# Designing a minibinder for a C2H2-type zinc finger protein

The target is a C2H2-type zinc finger protein from Nitrososphaerota.

Target sequence: MLTIDCKDVSSVQNELLVYVADKVEAIPTLKRHQFTLSTLDDDDILDVELVISAIKEYFDSINQGSNFAVISNNEFINITSVNGKVLQNESKPQEGNMFSCTHCGFITQYQVELNVHMRIHYL

Starting binder: NRLIELVARAFEEADRDLARILSDRIMRIVERRLKRKGGKSEEIREFLKKLREFIDRILEAKNN

Predicted complex (target, then binder):
């Protein structure tokens, strides 16, 4: 079983998972920011070099090959940014200027509006 | 068996769109592997039919 860490490339994790699993003929299991590859037969050994090659091919196909390194250690592969660029989901409303209530999940773009809302929880 | 368990695990965390893509890819991966092992065409066809039915039940359950 081989684990691939997609923390820096989470926005393409699913596409990468599908591409690599098909290329190495393994069954993928999705997890948070990573996926694992399992062979169809217990007696088969997953070719780590083939997996690394497939990952590099995928990133070359989307013109990102120069931005990420593929590093293996035992049964673990990291896809690491070499220049600070990351491929992650854009949650601009939540990551940009979004403010959220810690009590109920109310979300707004405006601090003033959140402040008024928070008064509800302190009555 | 092991293959059925692996297939079921592959879909546990997949959203609807990924699950649809995975179903097609898993079917092709298994087909290629079985043909490479040299099994009879009829046996491969029957196994793939059962696997497709199993995956379809999984996909239907995720939509409900």
């Amino acid at each position: 079983m081989l684990t691939i860490d997609c923390k820096d490339v989470s926005s393409v994790q699913n596409e990468l998972l599908v591409y690599v699993a098909d290329k190495v003929e393994a069954i993928p299991t999705l997890k948070r920011h990573q996926f694992t590859l399992s062979t169809l037969d217990d007696d088969d050994i997953l070719d780590v070099e083939l997996v690394i090659s497939a990952i590099k091919e995928y990133f070359d196909s989307i013109n990102q090959g120069s931005n990420f390194a593929v590093i293996s250690n035992n049964e673990f592969i990291n896809i690491t940014s070499v220049n600070g660029k990351v491929l992650q989901n854009e949650s601009k409303p939540q990551e940009g200027n979004m403010f959220s209530c810690t009590h109920c999940g109310f979300i707004t773009q405006y601090q003033v509006e959140l402040n008024v809302h928070m008064r509800i929880h302190y009555l | 068996n092991r293959l059925i368990e692996l297939v079921a695990r592959a879909f546990e965390e997949a959203d609807r769109d990924l699950a649809r893509i995975l179903s097609d890819r898993i079917m092709r991966i298994v087909e290629r592997r079985l043909k490479r092992k040299g099994g009879k065409s009829e046996e491969i066809r029957e196994f793939l039919k059962k696997l497709r039915e199993f995956i379809d039940r999984i996909l239907e359950a995720k939509n409900n």

All structures and binding effects described here are computed predictions, and none comes from an experiment.

## E13S and I29R

Problem: What do E13S and I29R do to the starting binder?

Solution: The modelled interface improves, and this variant becomes the current lead. In helix 1, S13 stays against target L30 and adds a hydrogen bond to its backbone. In helix 2, I29 simply rests on target D22 and E25, whereas R29 also forms a salt bridge with D22, touches A21 and hydrogen-bonds to the A26 backbone. Arginine plausibly suits this acidic patch, though either mutation could drive the gain.

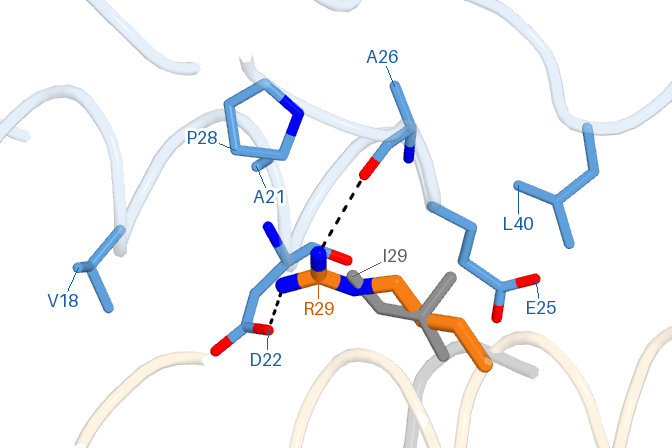
I29R near target D22, E25 and A26, with the old side chain gray, the new one orange and target residues blue. Throughout, dashed lines are the polar contacts of just the one model drawn; some don't hold up in repeat predictions, and the text doesn't count them.

## S13E, R25A, I26T and R32A

Problem: How does the current lead respond to S13E, R25A, I26T and R32A?

Solution: The modelled interface deteriorates sharply, with no reliable placement of the binder. The alanines cannot replace the salt bridges from R25 to target D22 and from R32 to target E25, and S13E may forfeit the new hydrogen bond.

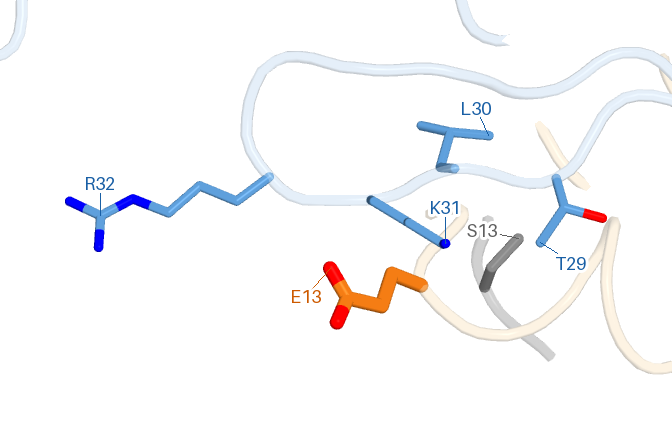
S13E near target T29 and L30, overlaid on the earlier pose.

## L18Y and R32E

Problem: What follows from L18Y and R32E in helix 2?

Solution: A large deterioration follows, leaving the modelled complex uncertain. Tyrosine may crowd the spot where L18 meets target N14 and L30, while E32 would bring a negative charge to R32's former partner, target E25.

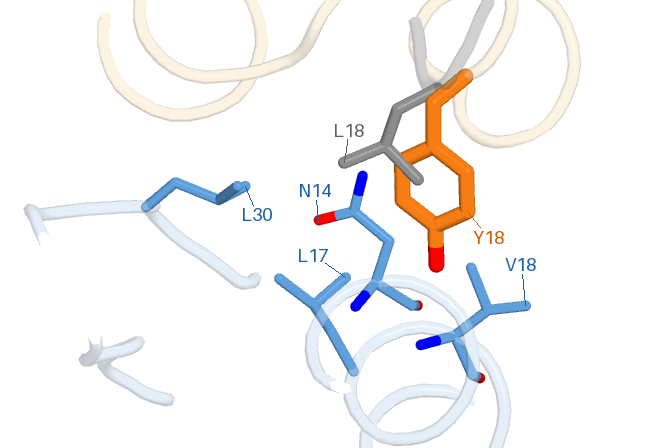
L18Y near target N14 and L30, overlaid on the earlier pose.

## R29E and K37R

Problem: Suppose the binder carries R29E and K37R. What happens?

Solution: The modelled interface deteriorates greatly, and no convincing arrangement emerges. K37R keeps the charge that pairs with target D41, so suspicion falls on R29E, which puts an acid beside target D22 and E25.

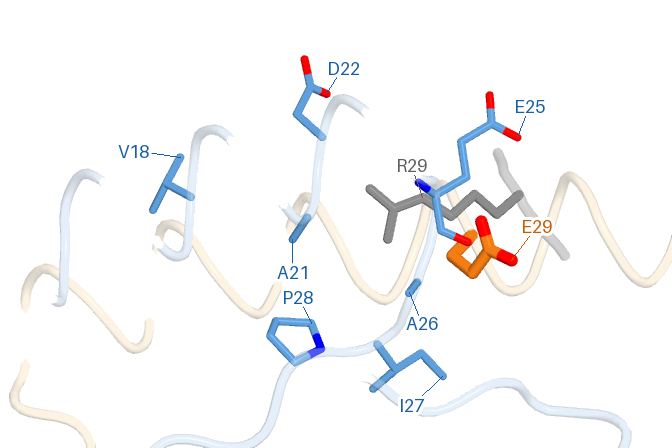
R29E beside target D22, E25 and A26.

## A10S and R33L

Problem: What is the effect of A10S with R33L?

Solution: The modelled interface holds about level, so neither mutation is kept. A10 only grazes the target, while S10 hydrogen-bonds to the backbone of target P28. L33 retains R33's packing against target L40 and D41 but gives up the D41 salt bridge. Gain and loss may cancel, or both may be small.

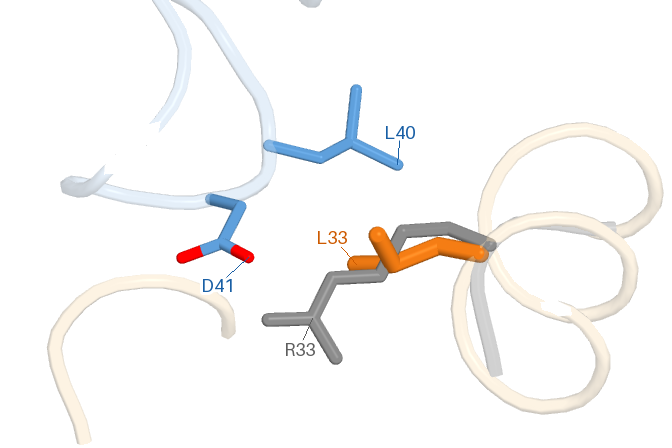
R33L beside target L40 and D41, with the old binder overlaid on the new pose.

## R2L, R9N, S13A and R29N

Problem: How do R2L, R9N, S13A and R29N fare together?

Solution: The modelled interface deteriorates severely, and the binder's position becomes unclear. In the current lead, R2 hydrogen-bonds to the backbone of target T39 and L40 and pairs with D42, which leucine's side chain cannot do. N29 also lacks arginine's reach and charge at target D22. Both losses probably matter.

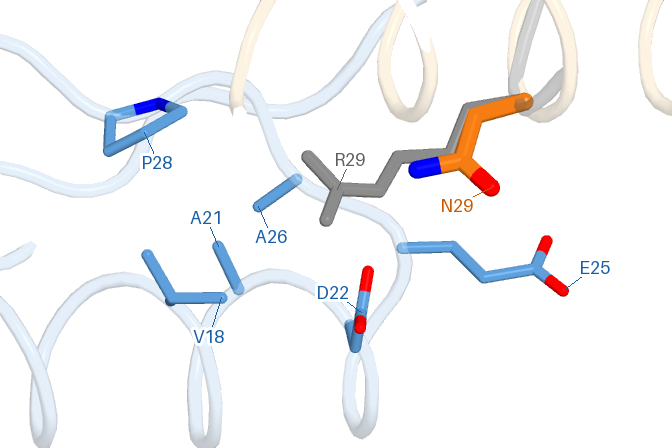
R29N near target D22 and E25, overlaid on the earlier pose.

## L6I, R9K, L18Q and R25H

Problem: What should we expect from L6I, R9K, L18Q and R25H?

Solution: The modelled interface deteriorates markedly, with no dependable structure to inspect. Histidine probably cannot sustain R25's salt bridge to target D22. L6I also reshapes a side chain lying on target I27 and S38, and L18Q adds polarity beside target L30.

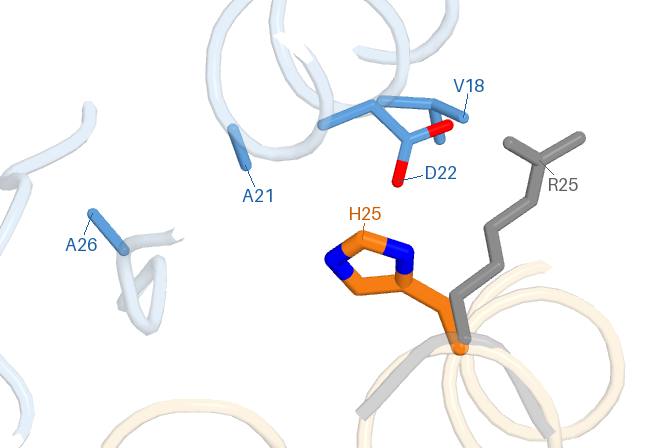
R25H near target V18 and D22, overlaid on the earlier pose.

## I4M, D15P, R16L and D17P

Problem: Where do I4M, D15P, R16L and D17P take the design?

Solution: The modelled interface improves, and all four mutations join the current lead. Contacts do not explain why: positions 4, 16 and 17 have no lasting target contact, and position 15 merely shifts from grazing target N14 to grazing L30. The prolines may stiffen the loop and the start of helix 2.

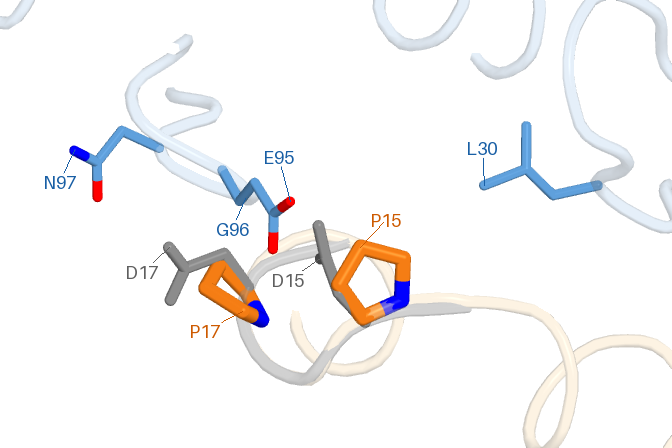
D15P and D17P with target L30, E95, G96 and N97, the old binder overlaid on the new pose.

## A10V, A14S, L18V and R29I

Problem: What comes of A10V, A14S, L18V and R29I?

Solution: The modelled interface deteriorates steeply, and the binder finds no clear seat. Isoleucine cannot reproduce R29's polar bonds to target D22 and A26, and the shorter V18 on the binder may fall away from target N14.

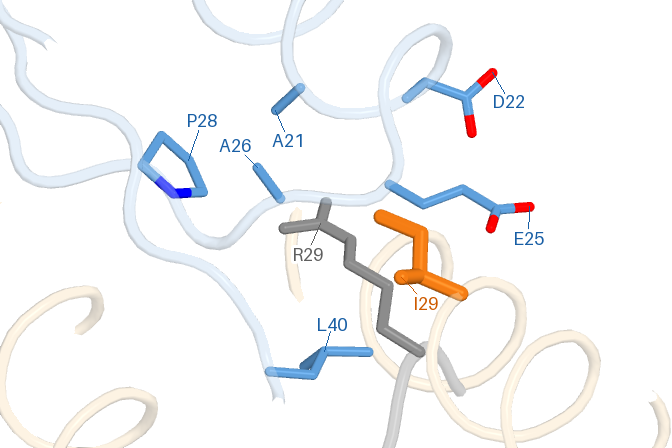
R29I beside target D22, E25 and A26.

## R2A, P15V, I26V and R33E

Problem: How does a variant with R2A, P15V, I26V and R33E compare?

Solution: Its modelled interface deteriorates greatly, leaving the new contacts unknown. R2A removes the side chain that bonds to the backbone of target T39 and L40, and R33E probably turns attraction to target D41 into repulsion.

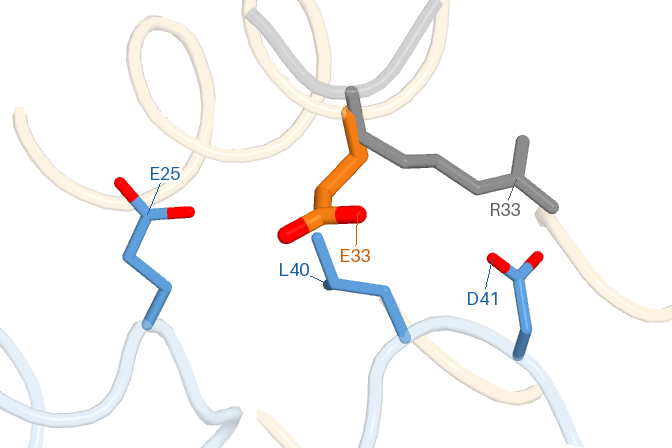
R33E near target L40 and D41, overlaid on the earlier pose.

## R2K and R33E

Problem: What happens with R2K and R33E?

Solution: The modelled interface deteriorates sharply. K2 forms a salt bridge with target D42 but lacks R2's hydrogen bonds to the T39 and L40 backbone, suggesting that charge alone is insufficient. E33 still touches target L40, but in place of a salt bridge it faces like charges at target D41 and D44.

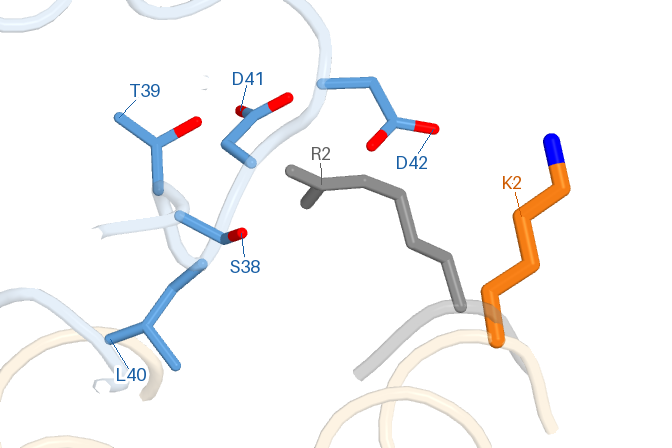
R2K beside target T39, L40 and D42.

## L18Y and L22A

Problem: What does pairing L18Y with L22A produce?

Solution: It produces a severe deterioration, with no trustworthy model of the interface. L22 nestles against target L17 and P28, and alanine is probably too small to fill that hydrophobic space. Tyrosine may also disturb L18's fit against target N14.

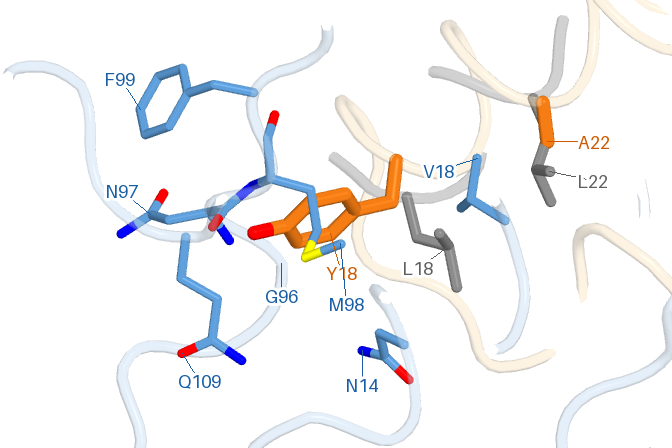
L18Y and L22A with target N14, V18 and M98, overlaid on the earlier pose.

## A10S, R29L, F47R and K49M

Problem: How do A10S, R29L, F47R and K49M play out?

Solution: The modelled interface deteriorates heavily. S10 again bonds to the backbone of target P28, but L29, lying against target E25, A26 and L40, loses arginine's salt bridge and hydrogen bond. Positions 47 and 49 in helix 3 make no persistent target contact, although F47R might unsettle the binder's fold.

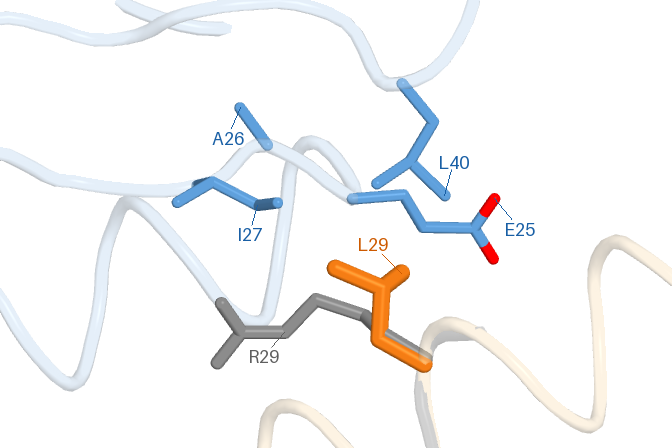
R29L near target E25, A26 and L40, with the old binder overlaid on the new pose.

## R9E and R33L

Problem: What results when R9E accompanies R33L?

Solution: The modelled interface improves, making this the current lead. E9 settles against target T29, which R9 only brushes. L33 trades the salt bridge to target D41 for packing and stays on L40. Elsewhere, R2 gains a hydrogen bond to target T39, L3 meets target L40, and P15 closes on target L30. R33L brings no net gain alongside A10S, which hints at a role for E9 without isolating it.

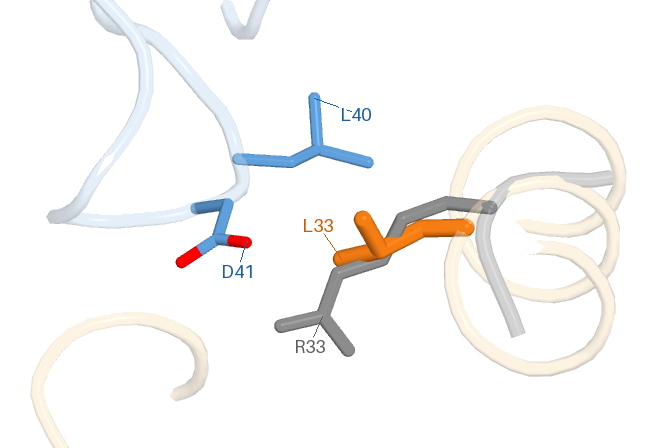
R33L beside target L40 and D41.

## A10S and E42R

Problem: What do A10S and E42R do to the current lead?

Solution: The modelled interface is essentially unchanged, and the variant is set aside. S10 adds its hydrogen bond to the backbone of target P28, P15 loses its packing on target L30, and binder position 42 has no stable target contact. An extra hydrogen bond need not bring a predicted benefit.

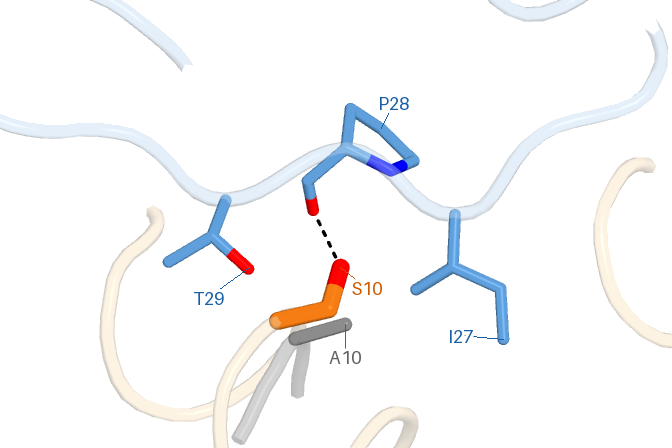
A10S beside target I27, P28 and T29.

## E9Q and V30L

Problem: How does the design take E9Q and V30L?

Solution: The modelled interface deteriorates greatly. Q9 only skims target T29, while binder position 30 remains marginal to target L40. Packing also disappears between L3 and target L40, I26 and target I27, and L33 and target D41. These modest substitutions may shift how both helices sit.

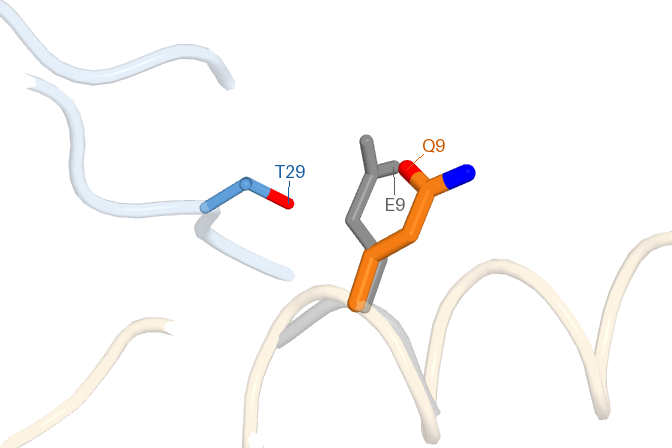
E9Q beside target T29, with the old binder overlaid on the new pose.

## E9R and R29I

Problem: What if E9R and R29I restore two starting residues?

Solution: The modelled interface deteriorates markedly. R9 loosens the contact with target T29, and I29 keeps only the packing on target E25, losing the bonds to D22 and A26. This fits a preference for arginine at 29, although position 9 may contribute.

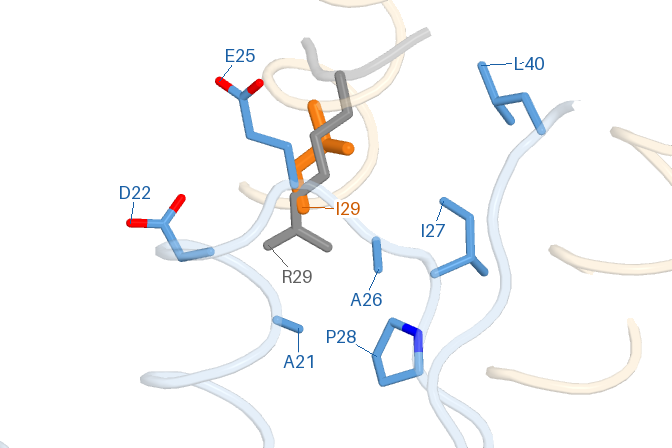
R29I near target A21, D22, E25 and A26.

## V7D and R36Q

Problem: What is the outcome of V7D with R36Q?

Solution: The modelled interface deteriorates severely, and the docking is unresolved. V7 lies at the edge of target I27, where aspartate may bury a charge in hydrophobic surroundings. Glutamine also cannot keep R36's salt bridge to target D44.

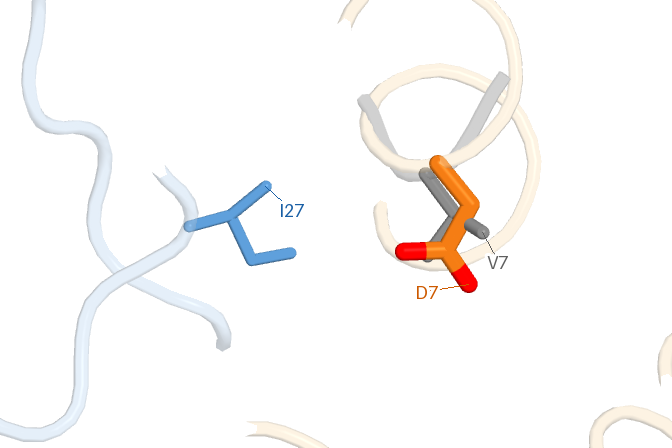
V7D near target I27, overlaid on the earlier pose.

## A10G, S13E, A14I and L18Y

Problem: How do A10G, S13E, A14I and L18Y work out?

Solution: The modelled interface deteriorates sharply. New contacts do appear: I14 lies against target L17 and L30, and Y18 keeps target N14 while exchanging L17 for E15 and V18. However, E13 loses the hydrogen bond to the target L30 backbone, and the recently gained contacts of R2, L3 and P15 vanish. Glycine may also weaken helix 1. The added packing apparently cannot compensate.

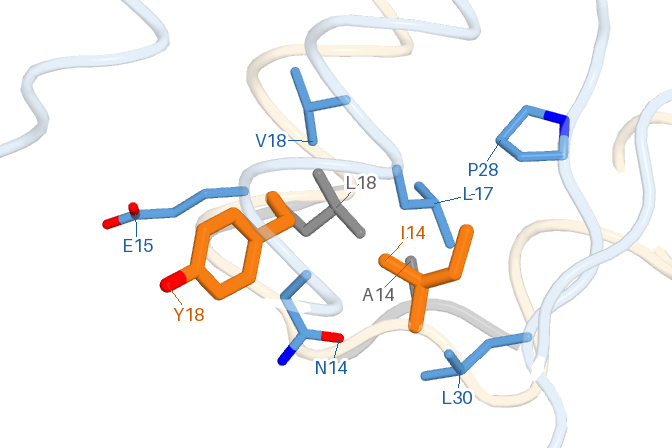
L18Y and A14I near target N14, L17, V18 and L30, with the old binder overlaid on the new pose.

## What this target wants from a binder

The best design carries I4M, R9E, E13S, D15P, R16L, D17P, I29R and R33L, and its modelled interface is confidently predicted and greatly improved over the start.

Final binder: NRLMELVAEAFESAPLPLARILSDRIMRRVERLLKRKGGKSEEIREFLKKLREFIDRILEAKNN

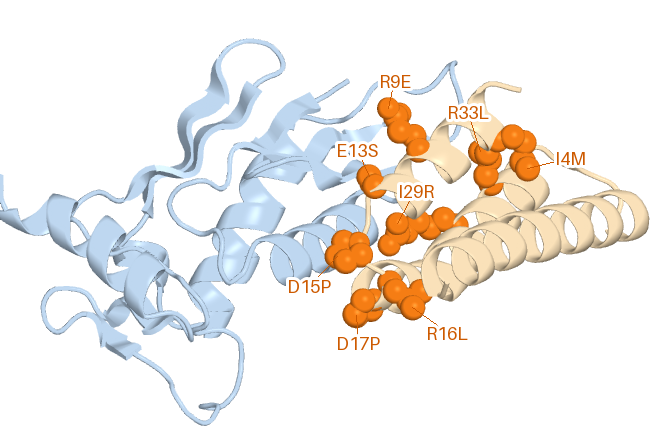
The final complex, with the target pale blue, the binder pale orange and side chains that differ from the start as orange spheres.

The predictions favor positive side chains along helix 2, facing the target's acids: R25 and R29 at target D22, R32 at E25, R36 at D44 and K37 at D41. Arginine looks especially useful at binder positions 2 and 29, where it combines charge with hydrogen bonds to the target backbone. In helix 1, they also favor a small hydrogen-bonding serine at 13 for target L30, and glutamate at 9 against target T29.

Hydrophobic side chains supply the remaining fit: L3 and L33 on target L40, L6 and I26 on target I27, L18 and L22 on target L17, and I21 on target V18. Prolines at 15 and 17 may support the turn between the helices.

The predictions disfavor acids at binder positions 7, 13, 29, 32 and 33, replacement of R2, R25 or R29, and changes to L18 or L22. Because every variant combines mutations, these preferences for individual positions remain inferences.